Mutating a minibinder against a Corallococcus thioesterase domain protein

The target is a Corallococcus protein containing a putative thioesterase domain, and the sequence used may be only one domain of it. Its site is mostly helical, with some strand and loop, and mixes hydrophobic and charged side chains.

Target sequence: MSLHLDEEQGAVLARLARELHERIPMTKFLGIHFVEFEPGRIVIEAPLGPSLNHRGTAFGPGVFTSAGLAPWLLLVRAAWAERLSVQILLRRCEFAIHRPITCDYRARCGALPTLDADMLRQGGKVRLTATSQVFIDDGAPAATYTAHFTLLGQPAASGAGEGDLALPFPEAWRT

Starting minibinder, 81 residues in three helices: SKEADLKAKKKFLKEKEKFLKAQAAWKAAGKGEDKKIDKAYKEAFKLFMRAFLKYIDEFEKQPGASGIFELILMVFLILDS

Predicted complex (target, then binder):
């Protein structure tokens, strides 16, 4: 579905950002909002202001937080698409700033490998790596973030494993 | 009010069903190749989103309301189906 289609989808994305801000207050402080929220691609944007340092560029830890959020959100969406209850654990990450971030910036995470849903439904463990890139223009990334995750599955039959997000609707609404 | 919430939920579910039918027709017609079907799909999409936004506004007003983030995730999954 193209985000270009209408104002209504934009309003839904704004609502998603508001809900994210309530759950993770730091995302509110950083002013994070959604540019794209697709099965194979998440793009978030953050204004420079909340991360501004005395030199007119972004304070690295602010960018680190925004860049790390994109791959996590993509995993949340992917797990939801497979109707999986999982814990998402960041095992290790690498973050590099390649050039100064001098304006509002976007963190982009592309498609992930297909999740081993059978393994996760059985309560198994899956490890995967996701990379997001930070852009300030149409050029090369200004920063790169690589996340190494462990996903811990929760068997459906063993009770209500609550992964990272609760499921508030009856199963019938998903079909 | 509770009454307003139930009314908004019913409208949302009705518009969801209309959207799913329009989406199926749109896919069968080659996703935009038939201009009449494409127009109907886009209108159904618009009405579905509006009904959803109204529903979550009313839902949020109910005591103990939670899970709007998950509701939004569900809608995006429907859009991608």
């Amino acid at each position: 579905m193209s985000l270009h289609l209408d104002e209504e989808q934009g309003a839904v994305l704004a609502r998603l950002a508001r809900e994210l801000h309530e759950r993770i207050p730091m995302t509110k402080f950083l002013g994070i909002h959604f540019v794209e929220f697709e099965p194979g691609r998440i793009v978030i944007e953050a204004p420079l202001g909340p991360s501004l340092n005395h030199r007119g560029t972004a304070f690295g830890p602010g960018v680190f937080t925004s860049a790390g959020l994109a791959p996590w959100l993509l995993l949340v969406r992917a797990a939801w698409a497979e109707r999986l209850s999982v814990q998402i654990l960041l095992r290790r990450c690498e973050f590099a700033i390649h050039r100064p971030i001098t304006c509002d910036y976007r963190a982009r995470c592309g498609a992930l490998p297909t999740l081993d849903a059978d393994m996760l439904r059985q309560g198994g463990k899956v490890r995967l790596t996701a990379t997001s890139q930070v852009f300030i223009d149409d050029g090369a990334p200004a920063a790169t973030y690589t996340a190494h995750f462990t996903l811990l599955g929760q068997p459906a039959a063993s009770g209500a494993g609550e992964g990272d997000l609760a499921l508030p609707f009856p199963e019938a609404w998903r079909t | 009010s509770k009454e307003a919430d139930l009314k908004a939920k019913k409208k949302f579910l009705k518009e969801k069903e209309k959207f799913l039918k329009a989406q199926a027709a749109w896919k069968a017609a080659g996703k935009g190749e038939d201009k009449k079907i494409d127009k109907a799909y886009k209108e159904a999409f618009k009405l579905f989103m509006r009904a959803f936004l109204k529903y979550i506004d009313e839902f949020e007003k109910q005591p103990g309301a939670s899970g709007i983030f998950e509701l939004i995730l569900m809608v995006f999954l429907i859009l991608d189906s």

All structures and changes in binding come from computer prediction, not laboratory measurement. Each trial mutates the working design, the best binder so far.

What happens with glutamate in place of Leu53, tyrosine in place of Leu73 and leucine in place of Ile78?

Prediction: Binding is predicted to weaken greatly. Originally, binder Leu53 rests on target Ala11 and Val12, binder Leu73 meets target Phe37 and Trp80, and binder Ile78 grazes target Trp173. The variant cannot be placed reliably, perhaps because charge and bulk disrupt these hydrophobic contacts.

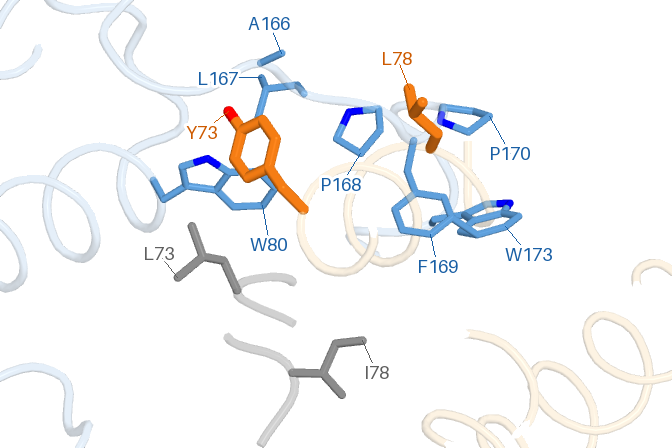
Tyrosine in place of Leu73 and leucine in place of Ile78, overlaid on the earlier pose near target Trp80 and Trp173, with old side chains gray, new ones orange and target residues blue. These views use one predicted model apiece and draw its polar contacts as dashes; some don't hold up in repeat predictions, and the text doesn't count them.

How does the binder fare with tyrosine in place of Phe69 and isoleucine in place of Phe76?

Prediction: The pair is predicted to be very harmful. On binder helix 3, Phe69 covers target Leu16, Glu19, Leu20 and Arg23, while Phe76 covers target Val12, Leu13 and Phe37. An added hydroxyl or a branched side chain may fit poorly, but no dependable pose emerges.

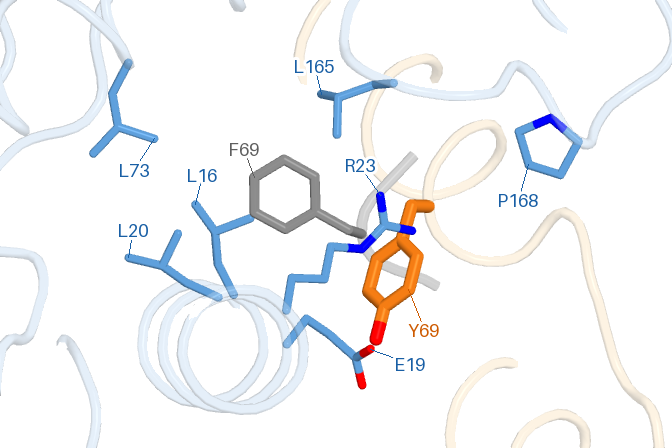
Tyrosine in place of Phe69, overlaid near target Leu16, Leu20 and Arg23.

What does glutamate in place of Lys9 do?

Prediction: It is predicted to be harmless but no better, and is not kept. Lys9, on binder helix 1, has no lasting target contact, and glutamate only brushes target Pro170.

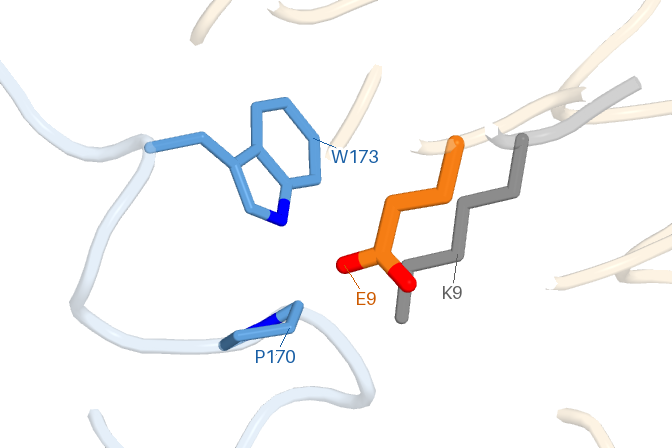
Glutamate in place of Lys9, near target Pro170 and Trp173.

What follows from threonine in place of Tyr41 and asparagine in place of Phe76?

Prediction: Together they are predicted to weaken binding sharply. Binder Tyr41, on helix 2, normally lies against target Met1. The variant's placement is uncertain, though polar asparagine seems ill suited to the hydrophobic patch under binder Phe76.

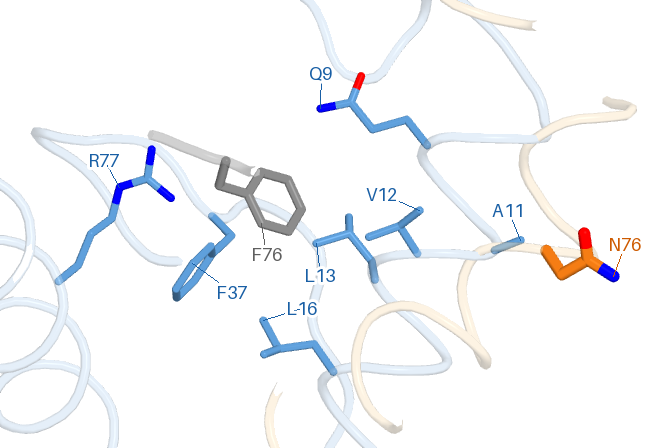
Asparagine in place of Phe76, overlaid near target Val12, Leu13 and Phe37.

What about valine in place of Phe12?

Prediction: This mutation is predicted to be very harmful, leaving no trustworthy pose. Binder Phe12 only skims target Trp173, so the contacts do not explain the result; the ring may support the binder's fold.

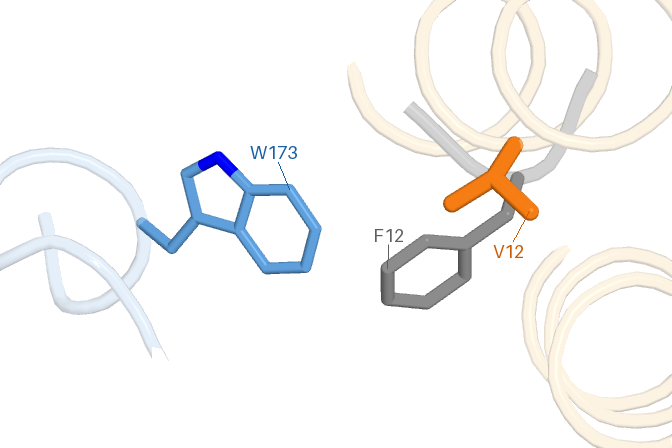
Valine in place of Phe12, overlaid near target Trp173.

How does tyrosine in place of Asp80 affect binding?

Prediction: It is predicted to weaken binding severely. Binder Asp80 sits against target Pro39 and forms a salt bridge with target Arg77. The variant has no reliable pose, suggesting that this bridge outweighs any repulsion from nearby target Glu38.

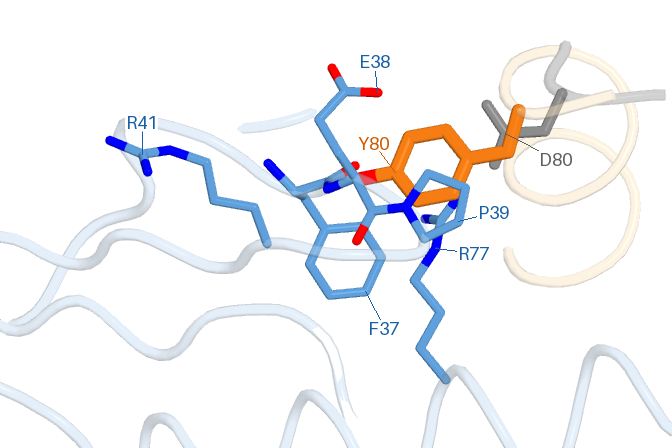
Tyrosine in place of Asp80, overlaid near target Glu38, Pro39 and Arg77.

What comes of histidine in place of Gly67 and leucine in place of Phe76?

Prediction: The combination is predicted to be harmful. Histidine, in a binder loop, grazes target Arg23 as glycine does, and leucine keeps the phenylalanine's partners. Binder Ile68 loses target Arg15, however, which may reflect a disturbed loop.

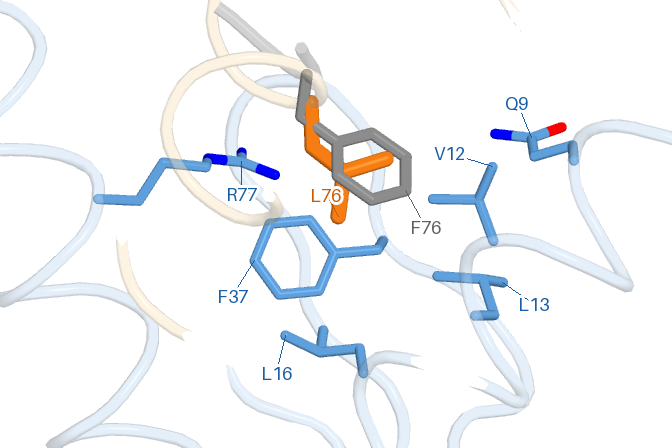
Leucine in place of Phe76, near target Val12, Leu13 and Phe37.

What is the effect of aspartate in place of Met74?

Prediction: It is predicted to strengthen binding and joins the working design. Methionine, on binder helix 3, lies against target Trp80 and Trp173. Aspartate still touches Trp80, hydrogen bonds to it and forms a salt bridge with target Arg83. These polar links apparently outweigh lost packing, including that of binder Leu77 on target Trp80.

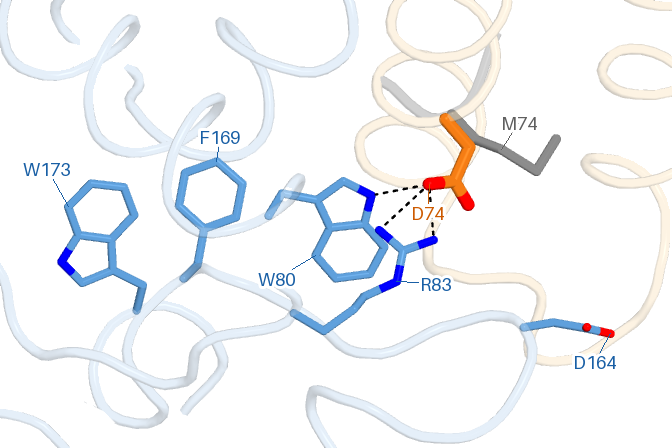
Aspartate in place of Met74, near target Trp80 and Arg83.

What happens with tyrosine in place of Phe45 and alanine in place of Leu53?

Prediction: Binding is predicted to weaken. The ring at binder position 45 moves from target Gln9 to Leu5, and alanine loses the leucine's hold on target Ala11 and Val12. New packing elsewhere, on target Met1 and Val12, seems not to compensate.

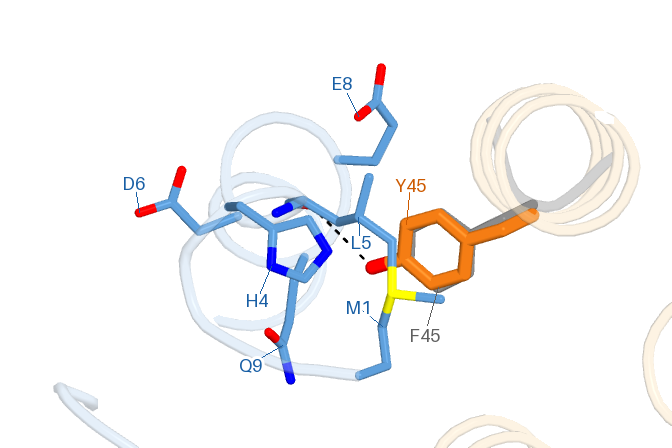
Tyrosine in place of Phe45, near target Leu5 and Gln9.

How does serine in place of Glu60 fare?

Prediction: It is predicted to be very harmful. Binder Glu60, on helix 2, forms salt bridges with target Arg15 and Arg18, despite the target's nearby Glu19 and Glu22. Short, neutral serine probably cannot substitute, and no convincing pose remains.

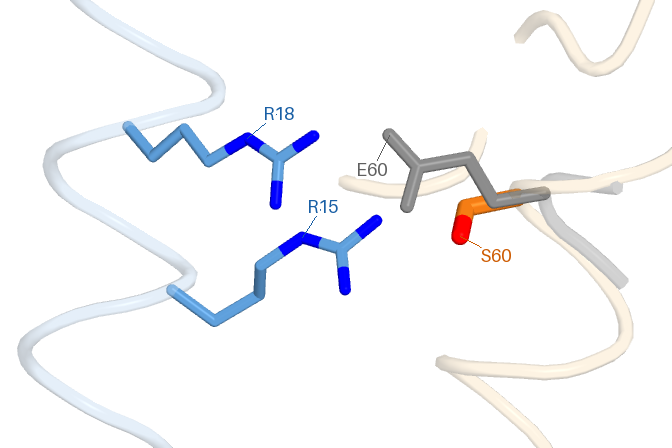
Serine in place of Glu60, overlaid near target Arg15 and Arg18.

What does arginine in place of Lys46 do?

Prediction: The mutation is predicted to be neutral and is left behind. Arginine touches target Glu8 more fully than lysine does, but carries the same charge.

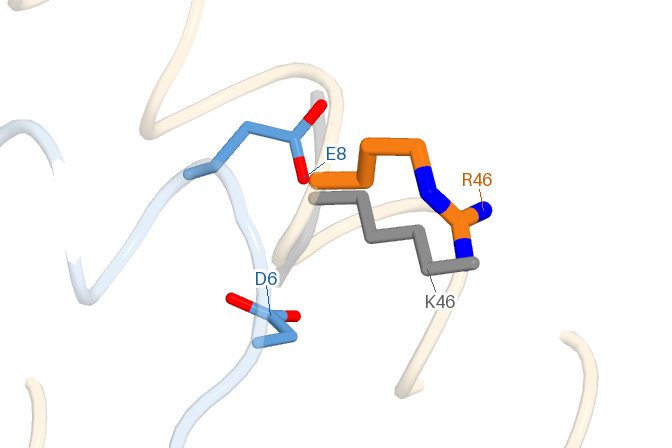
Arginine in place of Lys46, near target Asp6 and Glu8.

What results from leucine in place of Phe59 and valine in place of Phe69?

Prediction: They are predicted to weaken binding greatly. Valine keeps target Glu19 and Arg23 but loses Leu16 and Leu20, and binder Ile56 and Ile68 both lose target Arg15. Valine may be too short, though binder position 59, with no regular target contact, could matter for folding.

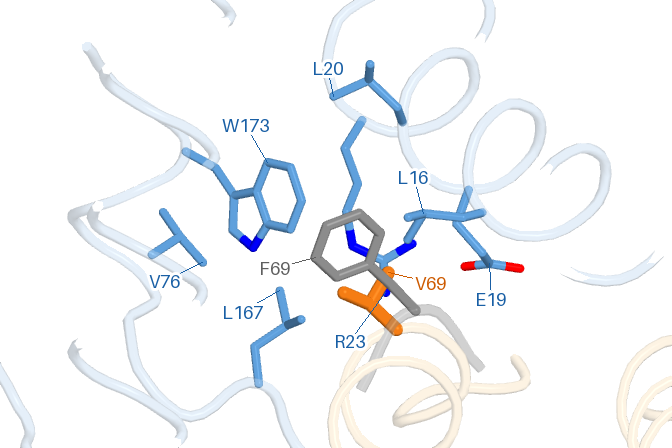
Valine in place of Phe69, near target Leu16, Glu19, Leu20 and Arg23.

What about leucine in place of Phe76 and asparagine in place of Leu77?

Prediction: The pair is predicted to be harmless, and the working design stands. Leucine retains target Leu13 but gives up Val12 and Phe37. Asparagine trades contact with target Ala81 for a hydrogen bond to target Arg77, and binder Leu73 gains target Leu16 and Arg77. Gains and losses may cancel.

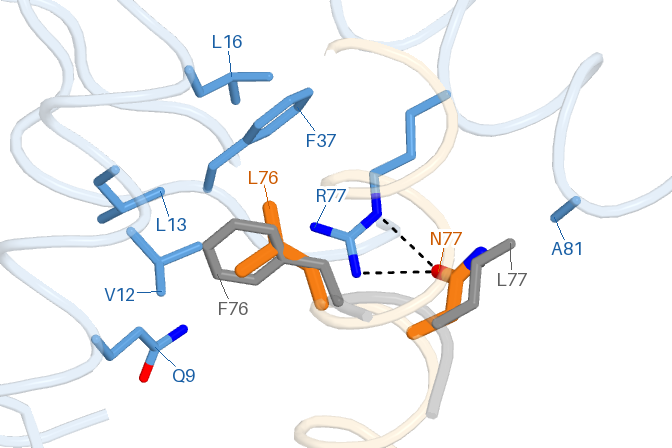
Leucine in place of Phe76 and asparagine in place of Leu77, near target Leu13, Phe37 and Arg77.

How does alanine in place of Gly67 affect binding?

Prediction: It is predicted to be very harmful, with no reliable placement. Binder Gly67 hardly meets target Arg23, so the loop may need a backbone shape that favors glycine. That would also fit the earlier histidine trial.

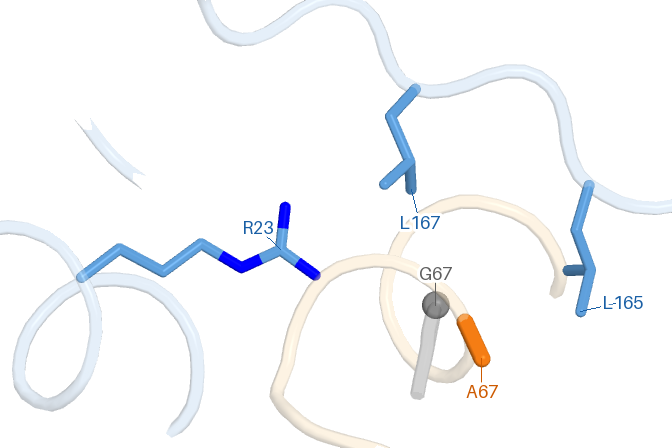
Alanine in place of Gly67, overlaid near target Arg23, Leu165 and Leu167.

What follows from tyrosine in place of Asp5 and lysine in place of Phe45?

Prediction: The pair is predicted to be helpful, and both are carried forward. Lysine hydrogen bonds to target Gln9, which phenylalanine merely touches. Binder Met49 gains target Gln9 and Val12, while binder Glu60 loses its bridge to target Arg18. Binder position 5 has no stable target contact either way, but an indirect contribution remains possible.

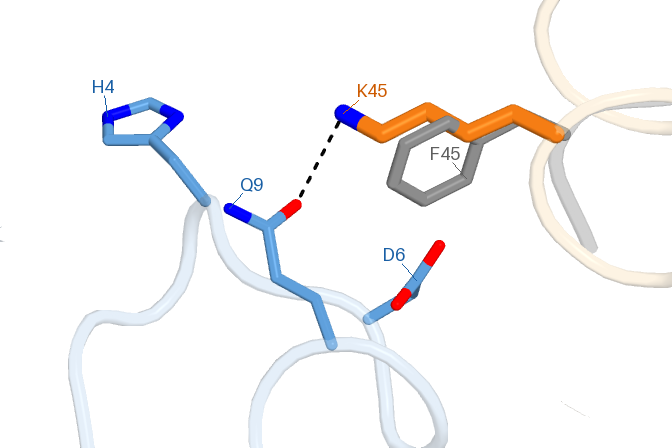
Lysine in place of Phe45, near target His4, Asp6 and Gln9.

What happens with leucine in place of Phe76, asparagine in place of Leu77 and valine in place of Leu79?

Prediction: The set is predicted to strengthen binding, and all three are kept. Leucine again holds only target Leu13 of the old hydrophobic patch, and asparagine leaves target Ala81. Both hydrogen bond with target Arg77, leucine through a backbone bond, and binder Leu73 also meets that arginine. Neither residue at binder position 79 engages the target. Since the first two mutations were neutral together earlier, valine or the changed background may make the difference.

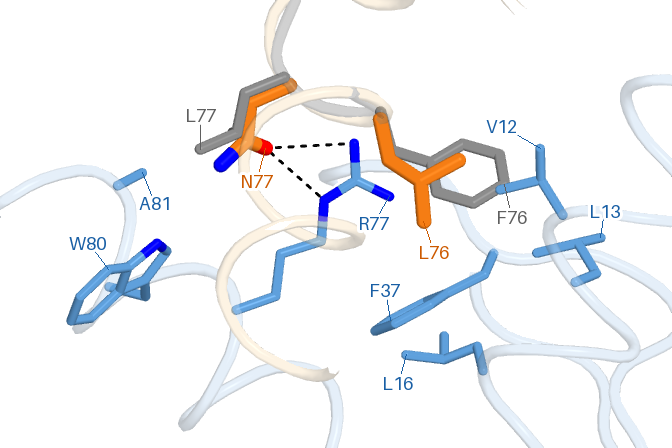
Leucine in place of Phe76 and asparagine in place of Leu77, near target Leu13, Arg77 and Ala81.

How does the binder fare with leucine in place of Phe69 and leucine in place of Ile72?

Prediction: Binding is predicted to weaken. Binder Leu69 loses target Leu16 and Leu20, binder Leu72 keeps target Arg15 and Leu16 while adding Glu19, and the binder shifts position. As with valine, a smaller residue at 69 may leave the hydrophobic patch underfilled.

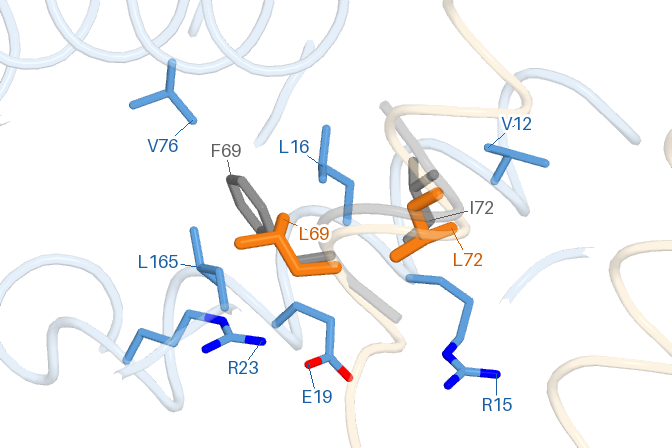
Leucine in place of both Phe69 and Ile72, near target Arg15, Leu16, Glu19 and Arg23.

The best design overall carries Tyr5, Lys45, Asp74, Leu76, Asn77 and Val79, and is predicted to bind far more strongly than the start.

Final sequence: SKEAYLKAKKKFLKEKEKFLKAQAAWKAAGKGEDKKIDKAYKEAKKLFMRAFLKYIDEFEKQPGASGIFELILDVLNIVDS

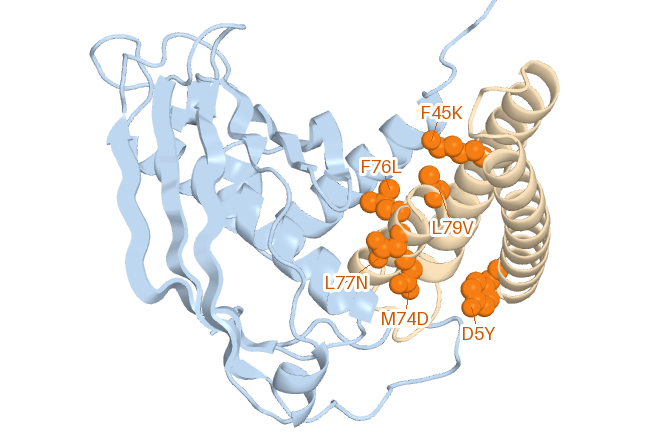
The final complex, with the target pale blue, the binder pale orange and side chains that differ from the start as orange spheres.

The predictions favor an interface carried by binder helices 2 and 3. Its center is hydrophobic: binder Met49 and Leu53 over target Val12, binder Phe69 reaching target Leu16 and Leu20, and binder Leu73 and Leu76 against target Phe37 and Leu13. Around it, they favor acids facing the target's arginines: binder Asp57 and Glu60 at Arg15, Glu70 at Arg23, Asp74 at Arg83 and Asp80 at Arg77. Single mutations support the acids at 60, 74 and 80. Binder Lys45 and Asn77, hydrogen bonding to target Gln9 and Arg77, are favored only as parts of combinations.

The predictions disfavor removing those tested acids or replacing binder Gly67 and Phe12, despite their faint target contacts. Less certainly, because the mutations come in groups, they also disfavor replacing binder Phe69, shrinking or charging Leu53, or making position 76 polar.